# Tuning a minibinder against a cyclophilin TM1367-like domain

Our target is a cyclophilin TM1367-like domain-containing protein from Nitrososphaerota.

Target sequence: MASGASLDVVFRVEEVGEFRGVLKRYLAPMTFDSLVRQMPLSGALVVSGGLAYFQIGVKRGAEKEVRRVEPGDILYWPALPALAIILEPTTPPSQSVKIGMLTDSPEPLKSARQGLRIVLEKATWT

Starting minibinder sequence: PSARDRRFLLEQLRSTLRNLFERRGEVSPEQAREVMAVARNLARSLGISDEEFERMVREVRRELQ

Folding the sequences together gives this model.
């Protein structure tokens, strides 16, 4: 059972592999709760502008706009809406909210083919 | 690039436009411009001309009326 503080997650990307990460509730509590409630979340991967992103069905306004991002950061992008993984130093999308970070390197996503299925789900125990 | 991948991206493109139009008034002008730029760039990556993209925008808008 996920705690209220953080949640281990995995992005499963068709043909590329798995990317482990952690979502942190304190970064954006209401966004976190909405995303967790609707997992698994899936879509078609787009890699552009230093981001790997996919549209999701979770609709929310910005909770706590991120100011600075680092490769591996996981953002919620309200305007699409989408989840985005930061691949390289870049300006974050307007009103985006940091919700966690990858614990694996995002590097393999930089050359991923457009349109691959990507799924975010809760990590299982090992 | 597979036909399935192209289909998925086209579906995402149309959904992006649909969501933007449905949320009129909820997003700022800056956010709207940002989303439109994202949609246009995705369309270009799929080989969709700017003219075809504009037709798609009109089509999606009509579908919501």
């Amino acid at each position: 059972m996920a705690s209220g503080a953080s949640l281990d997650v995995v992005f499963r990307v068709e043909e590329v592999g798995e990317f482990r990460g952690v979502l942190k509730r304190y970064l954006a509590p209401m966004t976190f709760d909405s995303l967790v409630r609707q997992m698994p979340l899936s879509g078609a991967l787009v890699v552009s502008g230093g981001l790997a992103y996919f549209q999701i069905g979770v609709k929310r306004g910005a909770e706590k706009e991120v100011r600075r991002v680092e490769p591996g950061d996981i953002l919620y992008w309200p305007a699409l809406p989408a989840l985005a993984i930061i691949l390289e130093p870049t300006t974050p999308p307007s009103q985006s909210v940091k919700i966690g970070m990858l614990t694996d390197s995002p590097e393999p996503l930089k050359s991923a083919r457009q349109g691959l299925r990507i799924v975010l789900e809760k990590a299982t125990w090992t | 690039p597979s036909a399935r991948d192209r289909r998925f991206l086209l579906e995402q493109l149309r959904s992006t436009l649909r969501n933007l139009f449905e949320r009129r008034g909820e997003v700022s002008p800056e956010q709207a411009r940002e989303v439109m730029a994202v949609a246009r760039n995705l369309a270009r990556s799929l080989g969709i001309s700017d003219e075809e993209f504009e037709r798609m925008v009109r089509e999606v808008r009509r579908e919501l009326q």

Every structure and every effect described here is computed by a predictive model, and none is measured.

## 1. Glu34Asp and Val35Gln

Let's look at Glu34Asp together with Val35Gln. The predicted call is that binding drops sharply from the starting design, which is our current lead.

Both positions sit on the binder's second helix. Glu34 rests against Pro93 and Ser94 in a target loop, and it hydrogen bonds to both the backbone and the side chain of that serine. Val35 lies against the target's Ala79 and Leu80. After the mutations, the model cannot place the binder with any confidence. Aspartate may be too short to reach the serine, and glutamine may be too long and polar for the valine's spot, but we cannot divide the blame.

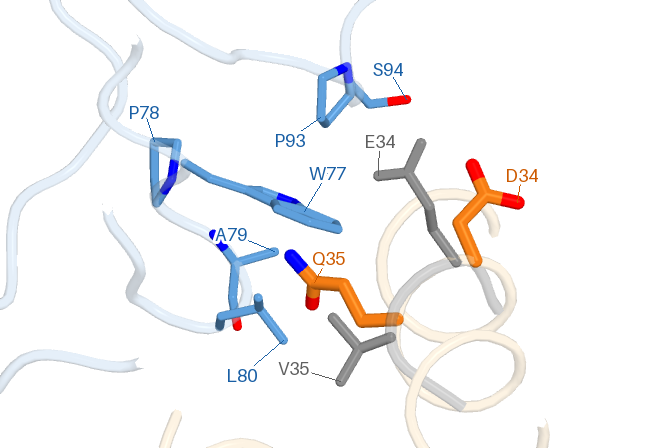
Binder mutations Glu34Asp and Val35Gln, overlaid on the earlier pose near the target's Ala79, Leu80, Pro93 and Ser94, with old side chains gray, new ones orange and target residues blue. The close-ups each come from a single predicted structure, whose polar contacts are dashed; the text goes by what most predictions agree on, which may be fewer bonds.

## 2. Glu34Asn

Next to the current lead, the Glu34Asn variant is predicted to bind the target far worse.

Here a single mutation is enough to leave us without a reliable complex. Asparagine can form hydrogen bonds, but it is a carbon shorter than glutamate and carries no charge. Being polar, it seems, is not enough to hold the target's Ser94.

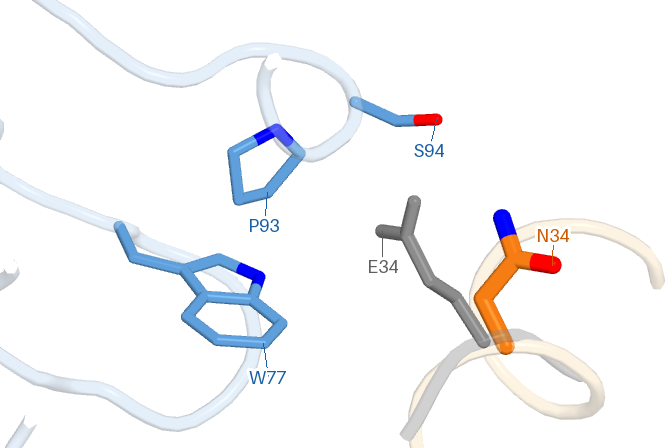
Binder mutation Glu34Asn, overlaid on the earlier pose beside the target's Trp77, Pro93 and Ser94.

## 3. Val35Phe

Per the model, Val35Phe probably lowers affinity for the target by a wide margin.

Valine makes a compact, nonpolar contact with the target's Ala79 and Leu80. Phenylalanine is nonpolar too, yet no convincing binding arrangement emerges. The likely problem is space, since a ring here could hold the second helix away from that loop.

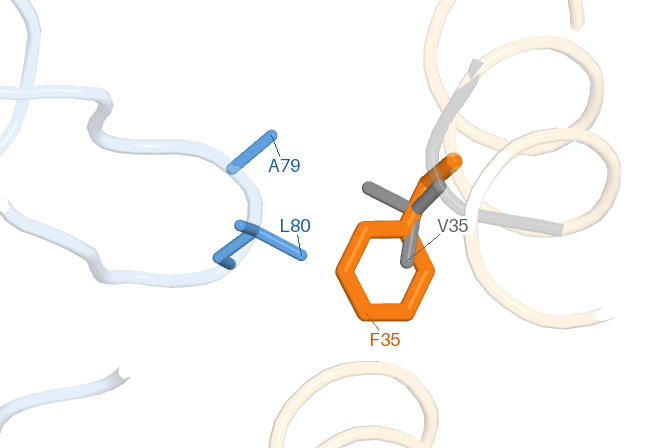
Binder mutation Val35Phe, overlaid on the earlier pose next to the target's Ala79 and Leu80.

## 4. Asp5Tyr and Arg23Lys

Against the target, the variant with Asp5Tyr and Arg23Lys is predicted to perform much worse than the current lead.

Now we are on the first helix. Asp5 forms a salt bridge with the target's Arg113 and touches Gly115, though it also sits near the like charge of Glu14. Toward the other end, Arg23 hydrogen bonds to the backbone of the target's Pro78. Tyrosine trades a charge for bulk, while lysine keeps a charge but has less reach. The modelled complex becomes unreliable, and either mutation could be responsible.

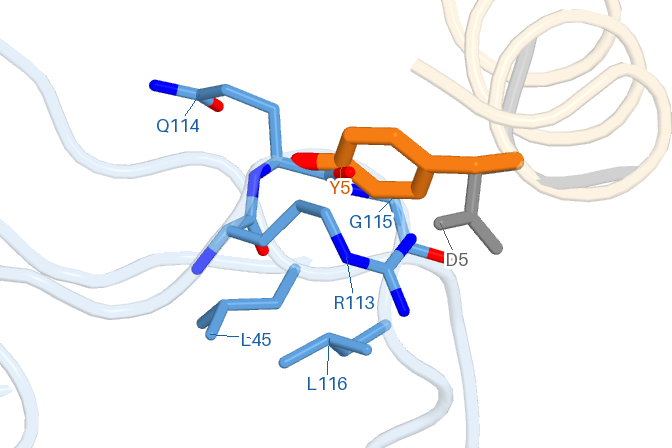
Binder mutation Asp5Tyr, overlaid on the earlier pose near the target's Arg113, Gln114 and Gly115.

## 5. Leu9Phe

We turn to Leu9Phe, and the prediction is a steep loss of binding.

Leu9, on the first helix, lies against the target's Gln114 and Gly115. Glycine has no side chain, so the leucine is sitting right up against the target's backbone. A rigid ring may be hard to accommodate there, which would explain why the model no longer settles on a position for the binder.

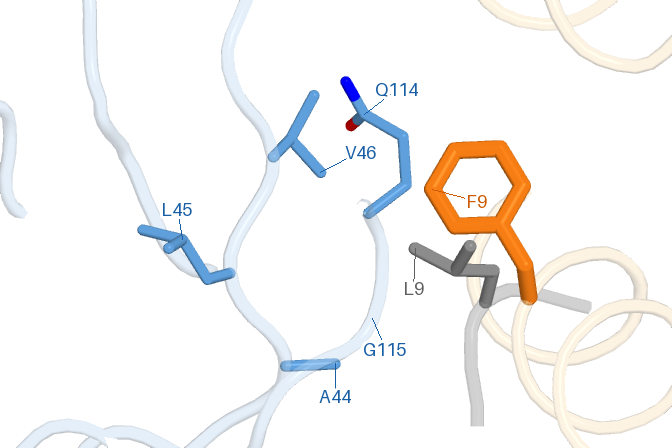
Binder mutation Leu9Phe, with the target's Val46, Gln114 and Gly115.

## 6. Glu34Arg

Compared with the current lead, the Glu34Arg variant is expected to bind far more weakly.

Arginine has plenty of reach, but it reverses the charge and donates hydrogen bonds where glutamate accepts them. If the backbone NH of the target's Ser94 needs an acceptor, arginine cannot supply one. We get no trustworthy complex in which to check.

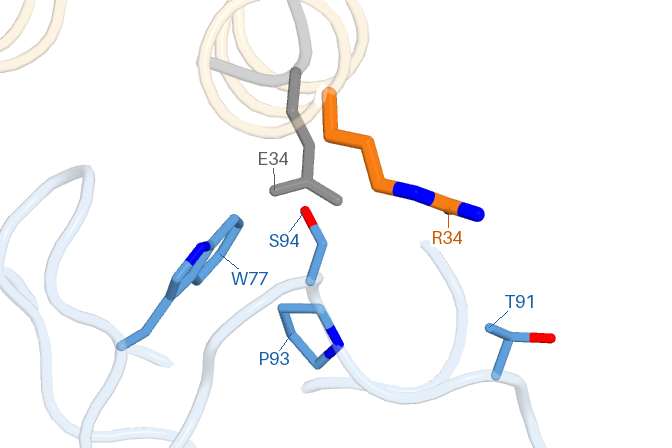
Binder mutation Glu34Arg, with the target's Trp77, Pro93 and Ser94.

## 7. Glu34Lys

According to the model, Glu34Lys probably costs a great deal of affinity.

Lysine is slimmer than arginine and could in principle lie along the target's Pro93, yet the binder's placement is again uncertain. Short side chains and long positive ones both fall down here, so I infer that the Ser94 loop needs glutamate's length and its acceptor oxygens together.

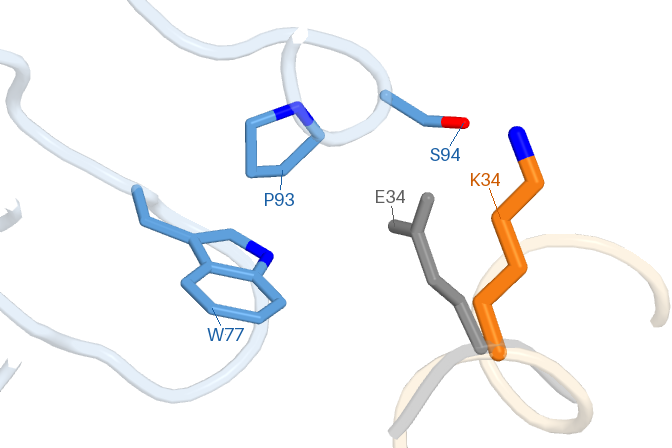
Binder mutation Glu34Lys, overlaid on the earlier pose by the target's Pro93 and Ser94.

## 8. Gln12Phe

Against the target, the Gln12Phe variant performs better than the current lead in the prediction.

Gln12, in the middle of the first helix, contacts only the target's Gln55. Phenylalanine keeps that contact and spreads onto Val46, Tyr53 and Phe54, on the target's strands. The natural reading is that this largely hydrophobic patch is underused by glutamine, and a ring covers it well.

Notice that the rest of the interface adjusts. The binder's Thr16 gains a hydrogen bond to the target's Gln55, and its Glu30 settles against Ser94. Meanwhile, the binder's Asn19 leaves the target's Pro81, and its Glu22 loses a salt bridge with Lys59. The trade comes out favorably, and this variant becomes the current lead.

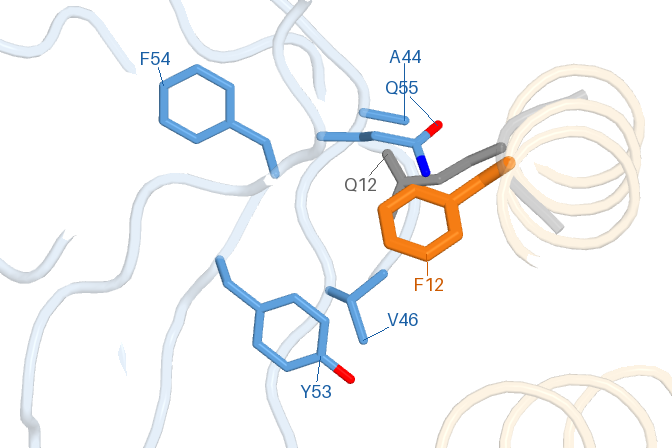
Binder mutation Gln12Phe, with the target's Val46, Tyr53, Phe54 and Gln55.

## 9. Asp5Tyr and Ser45Asp

Next comes Asp5Tyr paired with Ser45Asp. The predicted call is a large reduction in binding.

Asp5 again gives up the carboxylate that pairs with the target's Arg113. Ser45, on the second helix, only grazes the target's Gln114, and aspartate puts a charge at that edge. The model finds no dependable fit. Tyr5 is common to this variant and the fourth, which makes it a suspect, but we never see it alone.

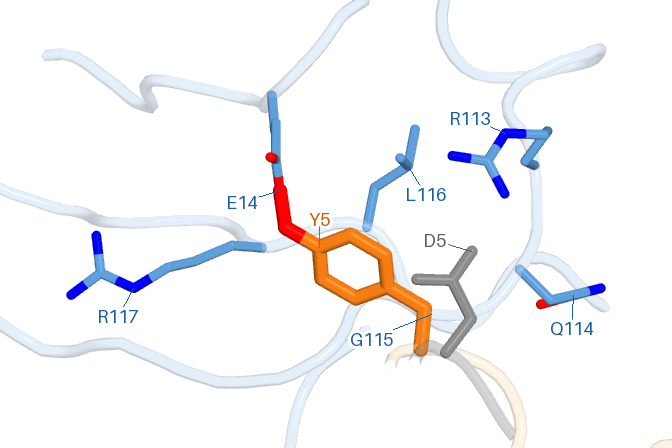
Binder mutation Asp5Tyr, with the target's Glu14, Arg113 and Gly115.

## 10. Val35Ile

Set beside the current lead, the Val35Ile variant is predicted to bind far worse.

This is about as gentle as a mutation gets, since isoleucine keeps valine's branching and adds just one carbon. Even so, we lose a credible complex. Every replacement tried here is larger than valine, which suggests that the fit against the target's Ala79 and Leu80 has no room to spare.

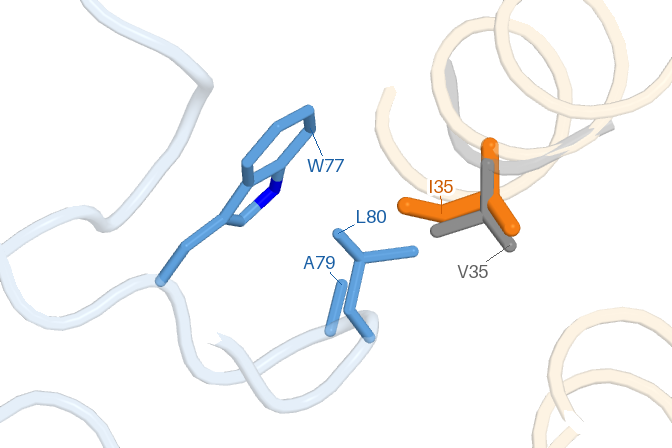
Binder mutation Val35Ile, with the target's Trp77, Ala79 and Leu80.

## 11. Arg23Gln and Gln31Glu

Per the model, Arg23Gln with Gln31Glu probably leaves affinity about where it is.

Quite a lot moves, though. Gln23 keeps the hydrogen bond to the backbone of the target's Pro78 and adds one to the backbone of Ala79. On the second helix, Glu31 stays against the target's Gln95, leaves Ala79 and forms a salt bridge with Arg60. Farther away, the binder's Phe8 comes onto the target's Val46, Gln114 and Gly115. But the binder's Arg4 and Asp5 lose their salt bridges with Glu14 and Arg113, and Asp5 leaves Gly115. Gains and losses appear to cancel, and we keep the current lead.

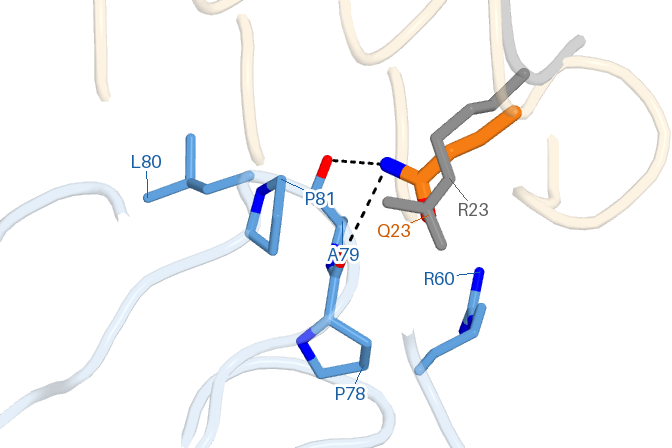
Binder mutation Arg23Gln, with the target's Arg60, Pro78 and Ala79.

## 12. Phe8Asp and Arg23Gln

Against the target, the variant carrying Phe8Asp and Arg23Gln is computed to outperform the current lead.

In the current lead, Phe8 on the first helix only skims the target's Ala44 and Gly115, and Asp8 just brushes Ala44. Gln23 loses arginine's hydrogen bond to the target's Pro78 and makes only a glancing contact with Ala79. The binder's Gln31 also slips off Ala79.

So the contacts don't explain the gain. Perhaps a poorly buried ring is better replaced by something polar, or perhaps the more negative charge helps, but neither mutation is tested alone. We carry both forward, along with Phe12, in the new current lead.

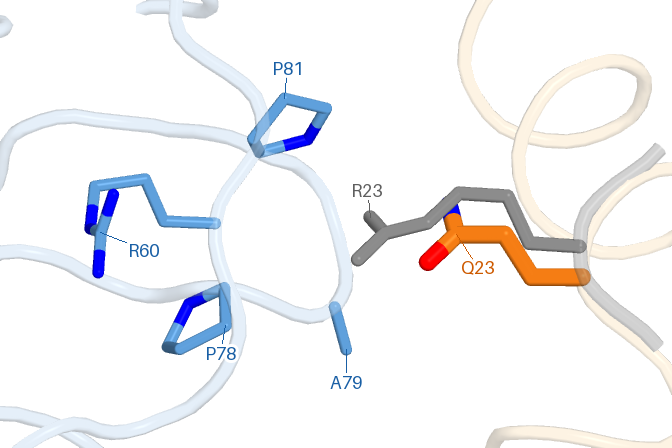
Binder mutation Arg23Gln, with the target's Pro78, Ala79 and Pro81.

## 13. Glu34Phe

Now take Glu34Phe, for which the prediction is much weaker binding.

You might expect a ring to stack on the target's Pro93. But phenylalanine's side chain cannot make glutamate's hydrogen bonds to Ser94, and the model offers no reliable docking. This fits the idea that the position depends on a precise polar contact.

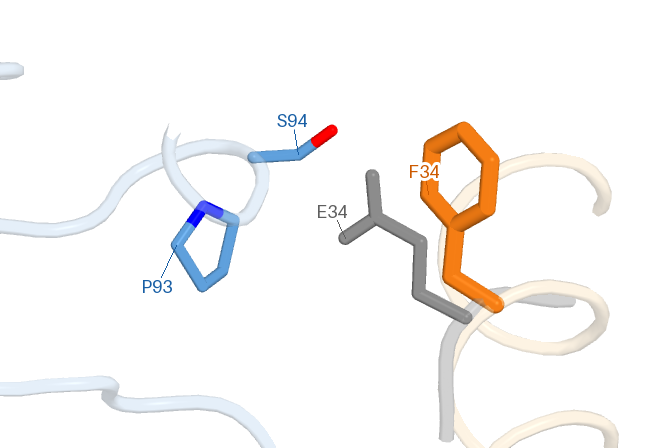
Binder mutation Glu34Phe, overlaid on the earlier pose beside the target's Pro93 and Ser94.

## 14. Glu30Asn

Next to the current lead, the Glu30Asn variant is predicted to bind about equally well.

Glu30 sits one turn before Glu34, and it both leans on and hydrogen bonds to the target's Ser94. Asparagine keeps the bond, though not the snug contact. Elsewhere, the binder's Val38 picks up the target's Leu80, while its Thr16 loses the bond to Gln55. The same substitution that is so costly at position 34 is tolerated here, presumably because a shorter, neutral partner can still reach the serine. The current lead stays.

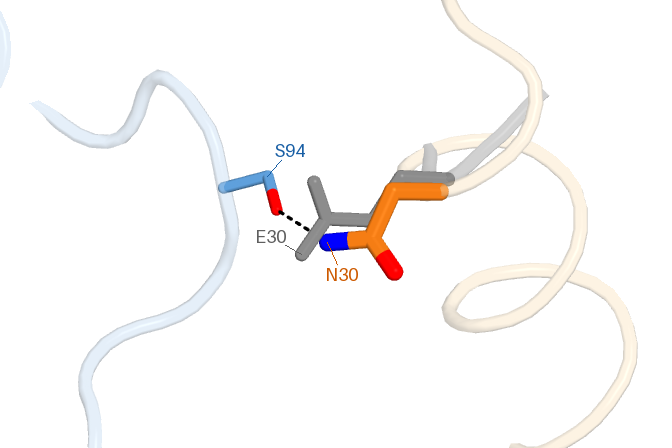
Binder mutation Glu30Asn, with the target's Ser94.

## 15. Pro1Met and Gln31Glu

The model suggests that Pro1Met with Gln31Glu makes no real difference to affinity.

Position 1 is at the binder's tip, ahead of the first helix, and methionine hardly reaches the target's Arg113 any more than proline does. Glu31 rests on the target's Gln95 just as glutamine does. With so little changing at the interface, the result makes sense, and we take neither mutation forward.

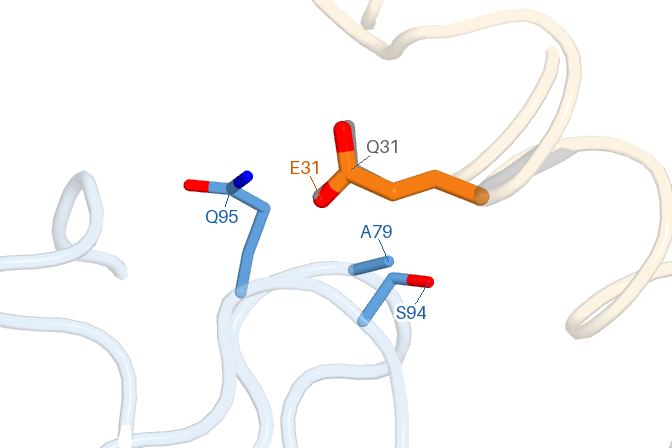
Binder mutation Gln31Glu, with the target's Ala79, Ser94 and Gln95.

## 16. Gln31Glu

Against the target, the Gln31Glu variant is expected to perform on par with the current lead.

On its own, the glutamate holds the contact with the target's Gln95 and extends to Ser94. The salt bridge to Arg60 from variant 11 does not appear. Glutamine and glutamate have nearly the same shape, and this site seems indifferent to the added charge. We stay with Gln31.

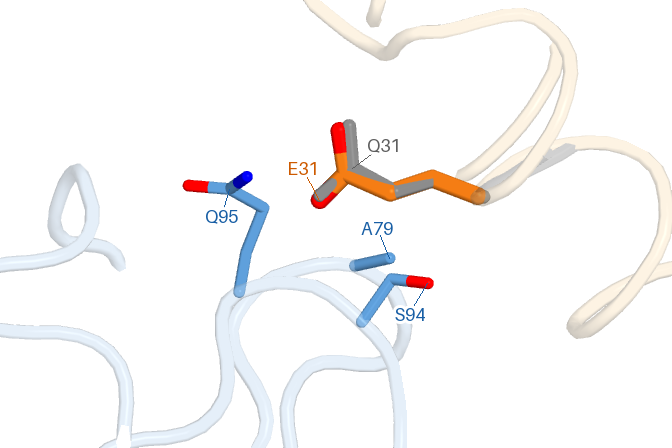
Binder mutation Gln31Glu, shown near the target's Ser94 and Gln95.

## 17. Phe12Asn

Let's look at Phe12Asn. The predicted call is reduced binding.

Phenylalanine covers the target's Val46, Tyr53, Phe54 and Gln55, whereas asparagine makes only faint contact with Ala44 and Gln55. The binder still docks, but the patch is left largely bare. Both polar amides, glutamine and asparagine, trail the ring here, which supports the view that hydrophobic coverage is what counts. We keep Phe12.

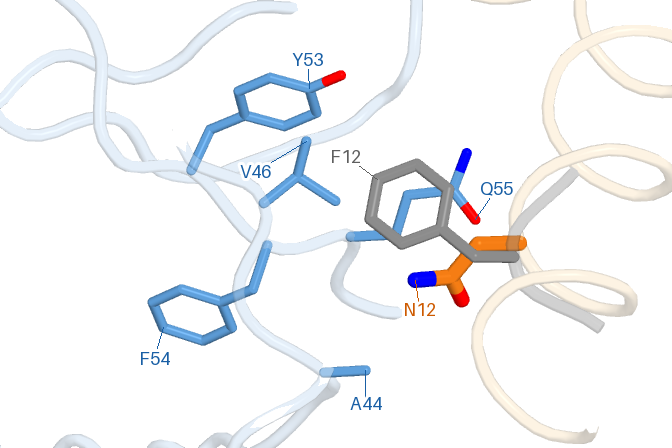
Binder mutation Phe12Asn, with the target's Ala44, Val46, Tyr53, Phe54 and Gln55.

## 18. Asn19Trp

Relative to the current lead, the Asn19Trp variant is predicted to bind the target far worse.

In the current lead, Asn19 on the first helix hydrogen bonds to the backbone of the target's Leu80. Tryptophan replaces that small amide with the largest side chain available, and the model can no longer seat the binder confidently. It probably both loses the bond and crowds the loop.

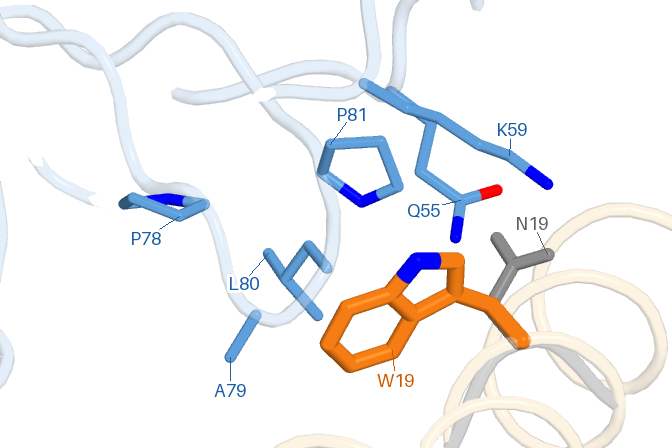
Binder mutation Asn19Trp, overlaid on the earlier pose near the target's Ala79, Leu80 and Pro81.

## What the predictions favor

Our best design is variant 12, which carries Phe8Asp, Gln12Phe and Arg23Gln. It is predicted to bind far better than the starting design, and the model is confident about its interface.

Final sequence: PSARDRRDLLEFLRSTLRNLFEQRGEVSPEQAREVMAVARNLARSLGISDEEFERMVREVRRELQ

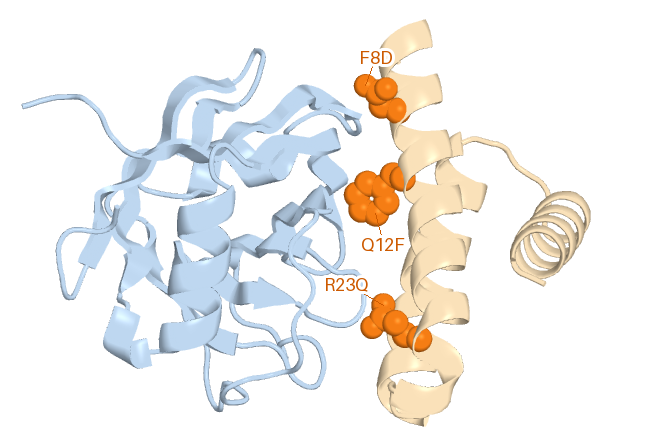
The whole final complex, with the target pale blue, the binder pale orange and the side chains that differ from the start as orange spheres.

So what does this target want? On the binder's first helix, the predictions favor phenylalanine at position 12, covering the target's Val46, Tyr53 and Phe54, with Ser15 and Thr16 hydrogen bonding to Gln55 alongside. They favor leucine at position 9 against the target's Gly115, and a small asparagine at 19 for the backbone of Leu80. The binder's Arg4 and Asp5 pair with the target's Glu14 and Arg113, although one variant loses both bridges at no net cost. Asp8 and Gln23 are favored as a pair, for reasons that remain unclear.

On the second helix, the predictions favor glutamate at 34 for the target's Ser94 and valine at 35 against Ala79 and Leu80, with the binder's Val38 resting on Tyr53 and Trp77. Positions 30 and 31 accept the similar polar residues tried there.

They warn against replacing Glu34, enlarging Val35, putting a small polar residue at 12 or placing a bulky ring at 9 or 19, and more tentatively against tyrosine at 5. Of the aromatic rings introduced, only the one on the target's hydrophobic strand patch is predicted to help, so that is where to put the bulk.